# Nanobody mutations against a bacterial thiamine-binding protein domain

The target is a thiamine-binding protein domain-containing protein from bacteria.

Target sequence: MIAQLSVYPIGEGTSLGRFVRKGVAVIEQSGYKYEVGGMSTAVEVPDLDALFDLVKAVHAAHLGEGAKRVVVDLKIDDRRDKNATIESKKTSVGAGPRARPE

Starting nanobody, numbered sequentially rather than by an antibody scheme: EVQLVESGGGLVQPGGSLTLSCAASGFTFSRSAMAWYRQAPGKKRELVAGIRVFDRTYYMDSVKGRFTISRDNAKNSVYLQMNSLRAEDTAVYYCAAGPPNRRIYDEDYYYWGQGTLVTVSS

The predicted pose of the binder on its target:
């Protein structure tokens, strides 16, 4: 699953670097693959639960930096018609998702 | 060098409780998904419980409500609190670690501990 994520405060003036740095630090700490772009950050996550846990953490980081209004833009590409993982995983059936997050 | 060291296994009566611990070193613990697996004699290894980054947890159906997984990033440790133990919970319990951004198919992608034996005896 790939998502484009943009999180930014409203009413914090023109110097938003501290918010951007804190948001990127949360994404880095997660260990998810990501790429910072000019308008948004692309992330690779295993499922919707992981994605929204990450979004909540980035949103919380903006509040922790003093933001009083935060906007989140999120585009999700949930491709399931193709195995997006390494082909070797097709031969490994023992660790399937028998136990699922609730 | 990656190391996962389980402890806390032992003999317990049905209905009893145990706490398993796993001390981790040699990798960035806070950026890893952690899990407990178990293997009973003659059975395939099965996922018991897992915890992702940001502390999302999941459990196999037979242990929901009885077992609780938790982690302490400051101590590089993951725990399994096992309550209301049953004879069918008897197994070697393994701590496992894996990357958060890949699907987990099997143990090929996890670092594994040596295991700790839990015996539930009536």
């Amino acid at each position: 699953m790939i998502a484009q994520l943009s999180v930014y405060p409203i009413g914090e003036g023109t110097s938003l670097g501290r918010f951007v740095r804190k948001g990127v630090a949360v994404i880095e700490q997660s260990g998810y693959k990501y790429e910072v772009g000019g308008m948004s950050t692309a992330v690779e996550v295993p499922d919707l639960d992981a994605l929204f846990d990450l979004v909540k953490a980035v949103h919380a980081a903006h509040l922790g930096e003093g933001a009083k209004r935060v906007v989140v833009d999120l585009k999700i590409d949930d491709r399931r018609d193709k195995n997006a993982t390494i082909e070797s995983k097709k031969t490994s059936v023992g660790a399937g998702p028998r136990a699922r997050p609730e | 060098e990656v190391q996962l060291v389980e402890s806390g296994g032992g003999l317990v009566q049905p209905g009893g409780s145990l706490t398993l611990s796993c001390a981790a070193s040699g990798f960035t613990f806070s950026r890893s998904a952690m899990a407990w697996y178990r293997q009973a004699p003659g059975k395939k290894r099965e996922l018991v419980a897992g915890i992702r980054v940001f502390d999302r947890t999941y459990y196999m159906d037979s242990v929901k409500g009885r077992f609780t997984i938790s982690r302490d990033n400051a101590k590089n440790s993951v725990y399994l609190q096992m309550n209301s133990l049953r004879a069918e919970d008897t197994a070697v319990y393994y701590c496992a670690a894996g990357p958060p951004n890949r699907r987990i198919y099997d143990e090929d992608y996890y670092y594994w501990g040596q295991g700790t034996l839990v015996t539930v005896s009536s």

All structures and mutation effects here are computed, and none is measured experimentally.

## CDR2 and the neighbouring CDR3 contacts

The starting nanobody is the first template, and the first mutant is R56G+D106E. In CDR2, Arg56 lies against target Asp49 and forms salt bridges with it and Asp53, while Asp106 in CDR3 has no steady contact. Computed binding goes down sharply, and no reliable pose emerges. Glycine probably leaves too little side chain against the target helix, although the two mutations are not separated.

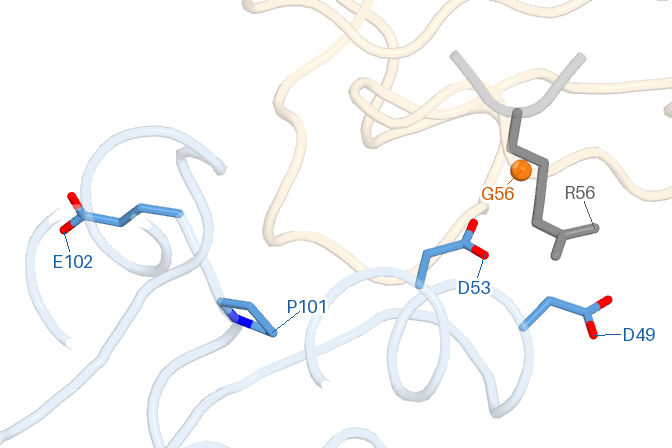
R56G near target Asp49, Asp53, Pro101 and Glu102, with the old side chain gray, the new residue orange and target residues blue. Here and below, any dashes link polar atoms that lie close in one sampled model; the text goes by what most predictions agree on, which may be fewer bonds.

Y58N+Y105D replaces two binder tyrosines, neither in steady contact with the target. The prediction stays about level with the template. The pose moves, but neither new residue engages the target, which may be why losing two rings matters so little.

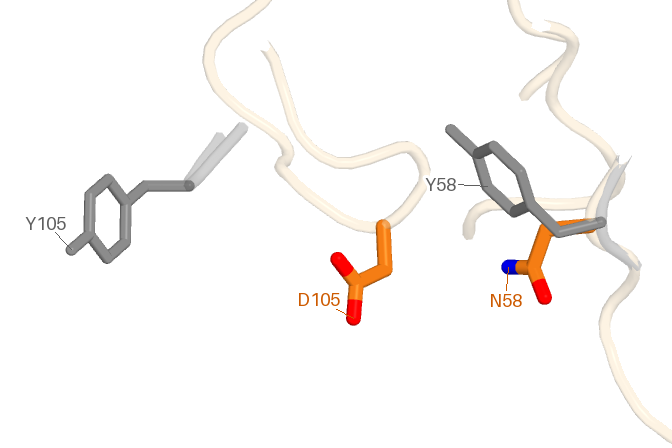
Y58N+Y105D, with the old binder overlaid on the new pose.

P100A changes the CDR3 proline that rests on target loop residues Gly31 and Tyr32. Computed binding is essentially unchanged, so the template stays. In a shifted pose, Ala100 only grazes target Ser30, Tyr32 and Pro46, suggesting that the rigid proline ring is dispensable.

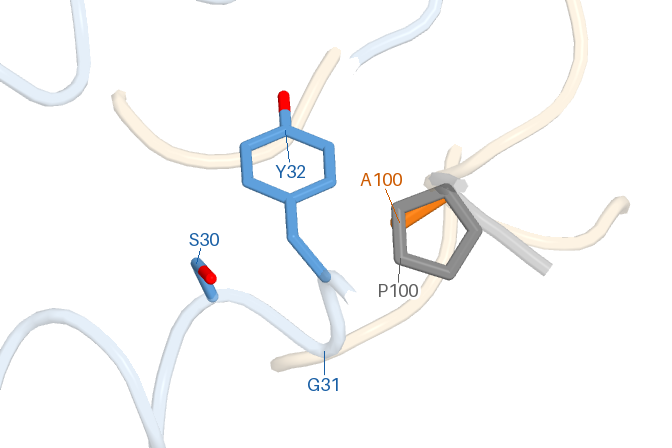
P100A beside target Ser30, Gly31 and Tyr32.

Next is F54I+Y58F. Binder Phe54 sits among the target's helical residues Val26, Ser30, Asp53, Leu54 and Ala57, whereas binder Tyr58 makes no lasting contact. This mutant comes out far behind in the prediction and cannot be placed with confidence. Isoleucine is also hydrophobic, but its shorter, branched shape probably cannot fill the space of a flat ring. A contribution from Y58F remains possible.

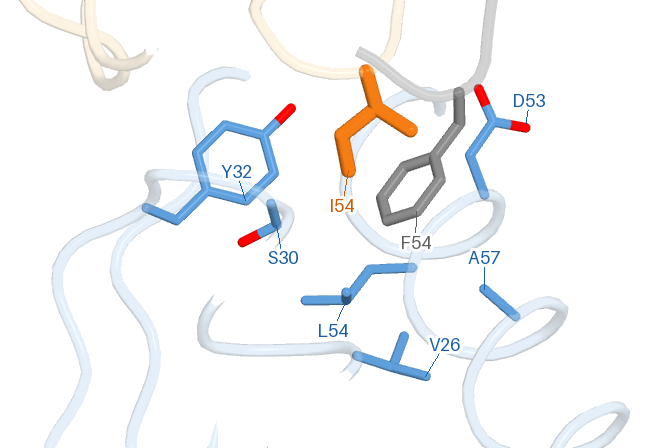
F54I among target Val26, Ser30, Tyr32, Asp53, Leu54 and Ala57.

Y59R+Y105R puts positive charges at two binder positions that lack steady contacts. The result is a near tie with the template in the prediction. The pose shifts and binder Arg56 now also leans on target Asp53, but neither new arginine finds a partner.

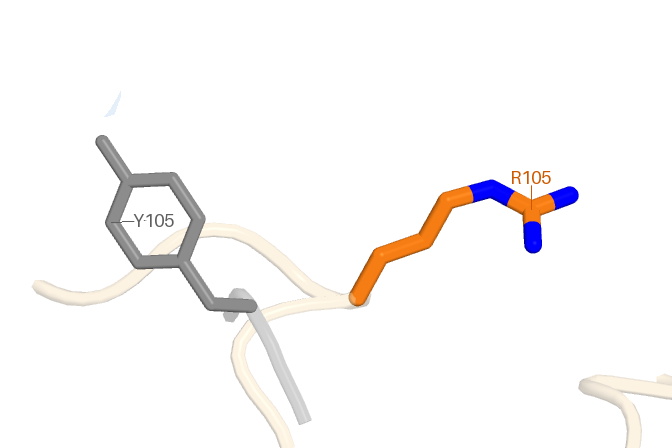
Y105R, with the old binder superimposed on the new pose.

## CDR1 and the target surface from Glu28 to Tyr32

S30G+R31Y alters CDR1. Binder Ser30 brushes target Gln29, while binder Arg31 forms a salt bridge with target Glu28, hydrogen bonds to its backbone and lies against target Gly31. Computed binding falls steeply, with no dependable pose. Losing the positive charge facing Glu28 is a plausible cause, though glycine could also loosen the loop.

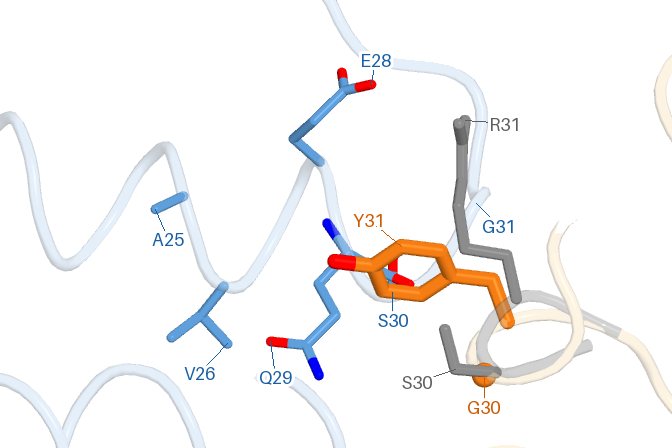
S30G+R31Y overlaid on the earlier pose, near target Ala25, Val26 and Glu28 through Gly31.

R31K+D55G changes the same arginine opposite target Glu28, along with binder Asp55, which has no steady contact. The mutant comes out ahead in the prediction and becomes the template. In a shifted pose, Lys31 keeps the salt bridge, backbone hydrogen bond and Gly31 contact, and adds packing against target Gln29. Lysine may fit better, or Gly55 may ease the CDR2 turn and remove a negative charge near an acidic surface. Neither mutation can take sole credit.

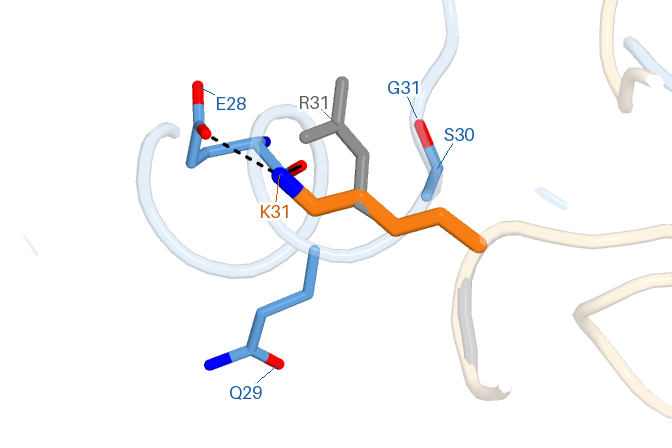
R31K by target Glu28, Gln29, Ser30 and Gly31, with the old binder overlaid on the new pose.

V53L+N101G enlarges binder Val53, which rests against target Tyr32, and trims binder Asn101, which skims target Tyr32, Glu44 and Pro46. There is a large drop in computed binding, and the pose becomes uncertain. Leucine might crowd Tyr32, or glycine might make CDR3 too flexible.

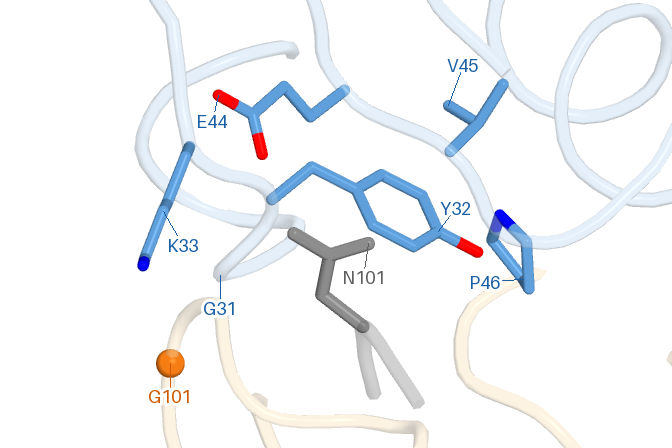
N101G overlaid on the earlier pose, near target Gly31, Tyr32, Lys33, Glu44, Val45 and Pro46.

A33I is a single mutation at a CDR1 alanine with no steady target contact. Computed binding goes up, and Ile33 joins the template. The contacts do not explain this: Ile33 gains none, while binder Arg52 loses its salt bridge to target Asp47 and binder Val53 loses its packing against target Tyr32. The larger side chain may support the binding loops from within the nanobody.

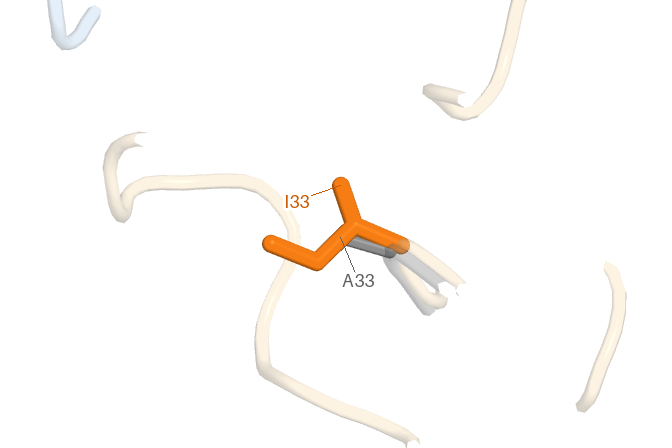
A33I in CDR1 of the binder.

## The three loops around the target helices and Tyr32

R52Y+F54Q changes two CDR2 residues. In this template Arg52 only brushes target Tyr32, Pro46 and Ala50, while Phe54 still occupies the patch around target Val26, Leu54 and Ala57. The prediction puts the mutant far behind, without a trustworthy pose. A polar amide is probably a poor substitute for a ring on this largely nonpolar patch, though Tyr52 may add to the loss.

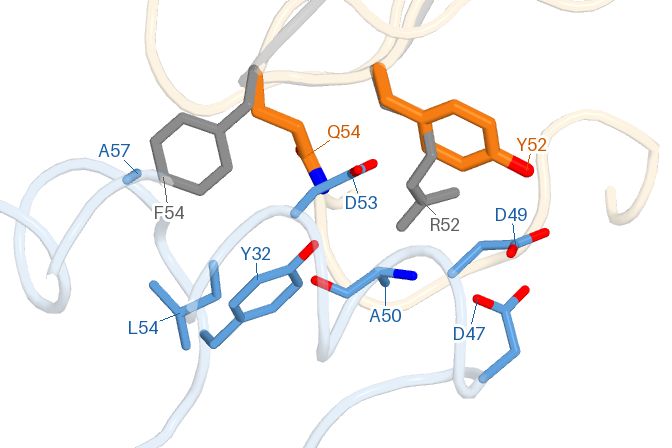
R52Y+F54Q overlaid on the earlier pose, with target Tyr32, Asp47, Asp49, Ala50, Asp53, Leu54 and Ala57.

In CDR3, P100V+R102W replaces Pro100, now resting on target Gly31, and Arg102, which lightly touches target Pro46. Computed binding goes down. The pose shifts, with Val100 contacting target Gly31 and Tyr32 and Trp102 finding no steady partner. The added contact is evidently not enough, and the cost could come from valine's branching or from swapping a charge for a bulky ring.

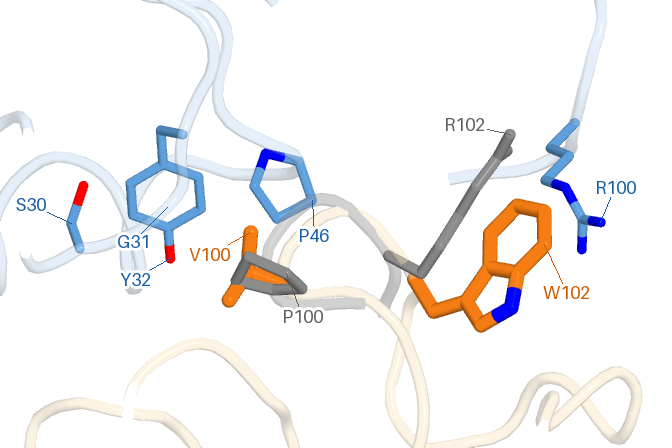
P100V+R102W near target Ser30, Gly31, Tyr32, Pro46 and Arg100.

K31Y+N101E replaces the lysine that pairs with target Glu28 and lies along Gln29 and Gly31, plus the asparagine that grazes target Tyr32 and Pro46. This one comes out far behind in the prediction. Although the pose moves, Tyr31 keeps the packing and hydrogen bonds to both the backbone and side chain of Glu28, and binder Glu101 keeps the same light contacts. The salt bridge is gone, suggesting that a neutral hydrogen bond cannot replace it. The new negative charge may also hurt.

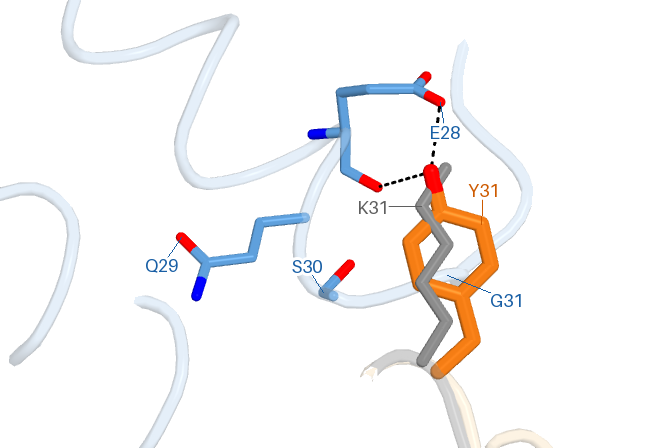
K31Y beside target Glu28, Gln29, Ser30 and Gly31.

R56F+P100Q replaces Arg56, which lies against target Asp49 and Asp53 and forms a salt bridge with the latter, and Pro100, which sits on target Gly31. Computed binding holds about steady, and the template is kept. Phe56 still covers both aspartates and hydrogen bonds to Asp53 through its own backbone, while Gln100 contacts and hydrogen bonds to target Tyr32. Binder Arg52 gains a hydrogen bond to Tyr32 and packing against target Ala50 and Asp53, but binder Lys31 loses its hydrogen bond to the Glu28 backbone and its Gly31 contact. Gains and losses seem to cancel, so the charge at binder position 56 looks replaceable in this combination.

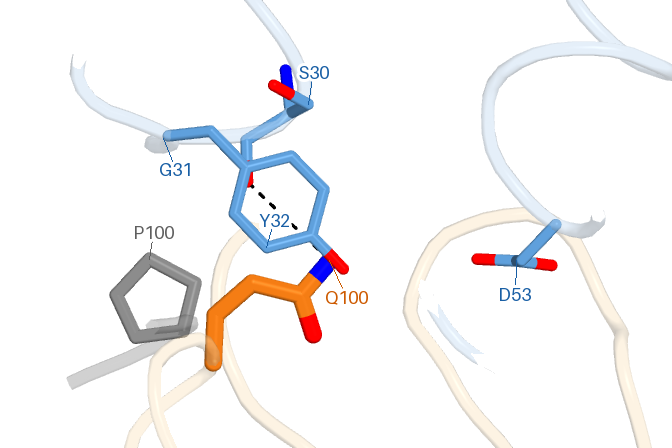
P100Q with target Ser30, Gly31, Tyr32 and Asp53.

K31Y+N101W again replaces the lysine paired with target Glu28, this time with tryptophan at the asparagine that skims target Tyr32 and Pro46. Computed binding drops heavily, and no convincing pose is found. Tyr31 has now fared badly alongside three different mutations, which points to position 31 without isolating it.

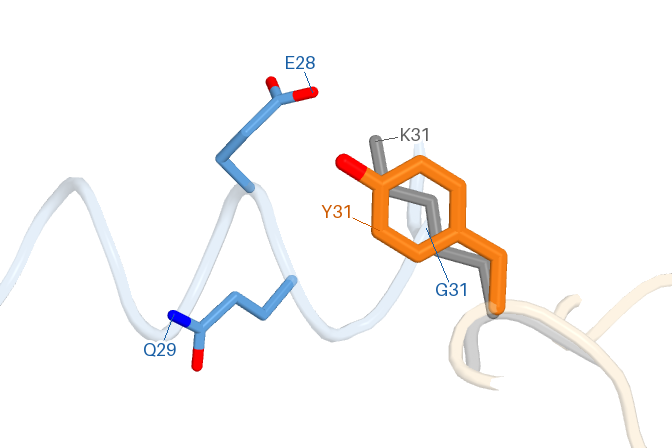
K31Y overlaid on the earlier pose, near target Glu28, Gln29 and Gly31.

## Contact residues and their surroundings

P100A+Y110D changes the proline on target Gly31 together with a CDR3 tyrosine that has no steady contact. The pair comes out ahead in the prediction and is carried into the template. Ala100 lies against target Gly31 and Tyr32, binder Val53 regains its Tyr32 contact, and Asp110 stays unengaged. Since P100A alone is neutral on the starting template, the gain may depend on Asp110 or on the mutations adopted in between.

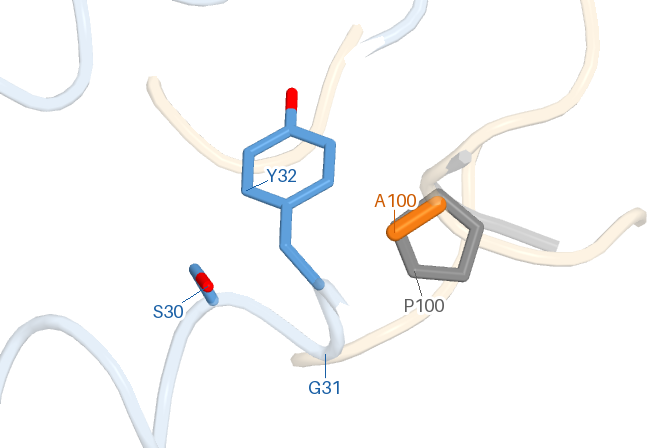
P100A next to target Ser30, Gly31 and Tyr32.

I33A+Y105D restores the original alanine in CDR1 and adds an aspartate to CDR3, at two positions without steady target contacts. Computed binding goes down by a wide margin. Neither new residue engages the target, yet binder Arg52 recovers its salt bridge to target Asp47 and binder Asn101 settles against target Tyr32, so the contacts do not account for the loss. I33A is the likelier cause, because A33I helps on its own and Y105D appears earlier in a neutral pair.

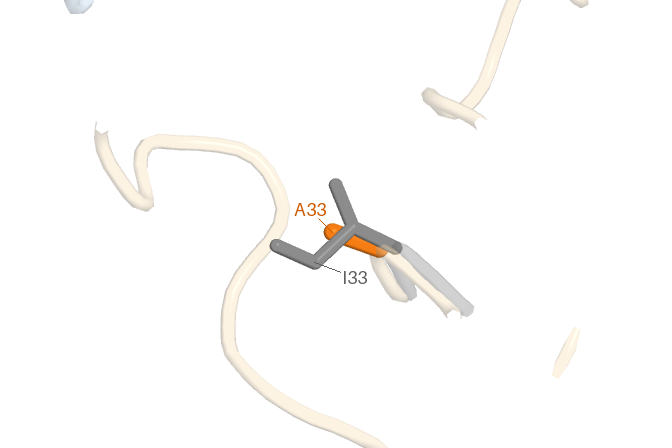
I33A in CDR1 of the binder.

F54Q+N101S replaces the ring lodged among target Val26, Ser30, Asp53, Leu54 and Ala57, and the asparagine that brushes target Tyr32 and Pro46. The mutant lands far behind the template in the prediction. Gln54 retains only the Asp53 contact, and binder Val53 loses its packing against Tyr32. Ser101 keeps the same light contacts, so lost hydrophobic packing at binder position 54 is the more likely explanation.

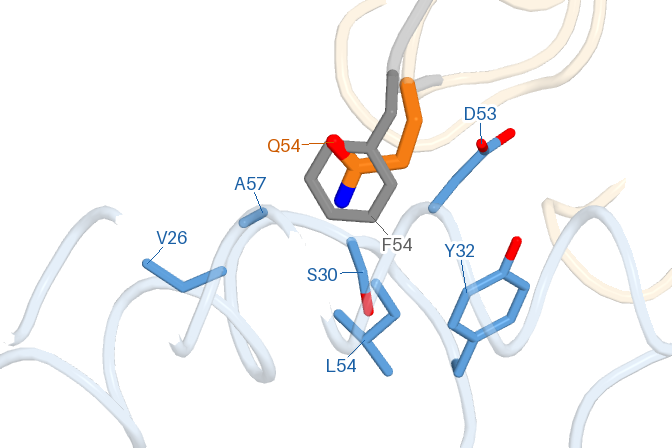
F54Q among target Val26, Ser30, Tyr32, Asp53, Leu54 and Ala57.

## The whole interface

The best design carries R31K+A33I+D55G+P100A+Y110D. It comes out far ahead of the starting nanobody in the prediction, with a confidently modelled interface.

Final sequence: EVQLVESGGGLVQPGGSLTLSCAASGFTFSKSIMAWYRQAPGKKRELVAGIRVFGRTYYMDSVKGRFTISRDNAKNSVYLQMNSLRAEDTAVYYCAAGPANRRIYDEDYDYWGQGTLVTVSS

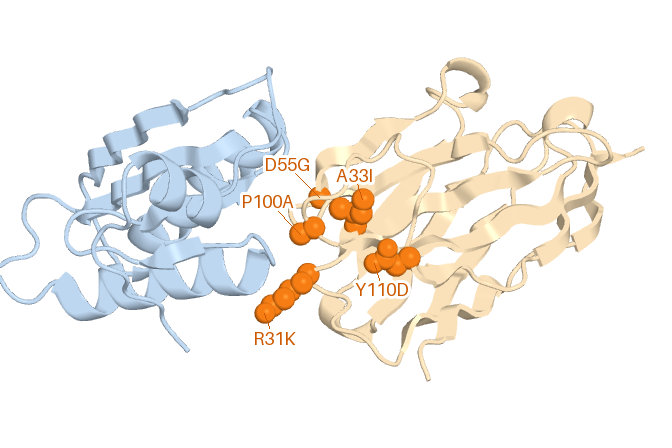
The final complex, with the target pale blue, the binder pale orange and side chains that differ from the start as orange spheres.

The predictions favor phenylalanine at binder position 54, set against target Val26, Ser30, Asp53, Leu54 and Ala57, and a positive side chain at binder position 31. In the best design this is a lysine, which pairs with target Glu28 and lies along Gln29 and Gly31.

Binder position 56 appears to need a side chain large enough to cover target Asp49 and Asp53. Arginine supplies a salt bridge to Asp53, despite the like charge of target Lys56 nearby, and phenylalanine is tolerated alongside P100Q. At the target loop, the best design uses compact residues: Val53 meets target Tyr32, and Ala100 meets target Gly31 and Tyr32. Isoleucine is favored over alanine at binder position 33 even without a steady contact, while Gly55 and Asp110 are supported only as members of pairs.

The predictions argue against isoleucine or glutamine at binder position 54, tyrosine at 31 and glycine at 56, though each is tested only with a second mutation. They also disfavor V53L+N101G and P100V+R102W. An extra contact is no guarantee of better computed binding, as the salt bridge from binder Arg52 to target Asp47 shows.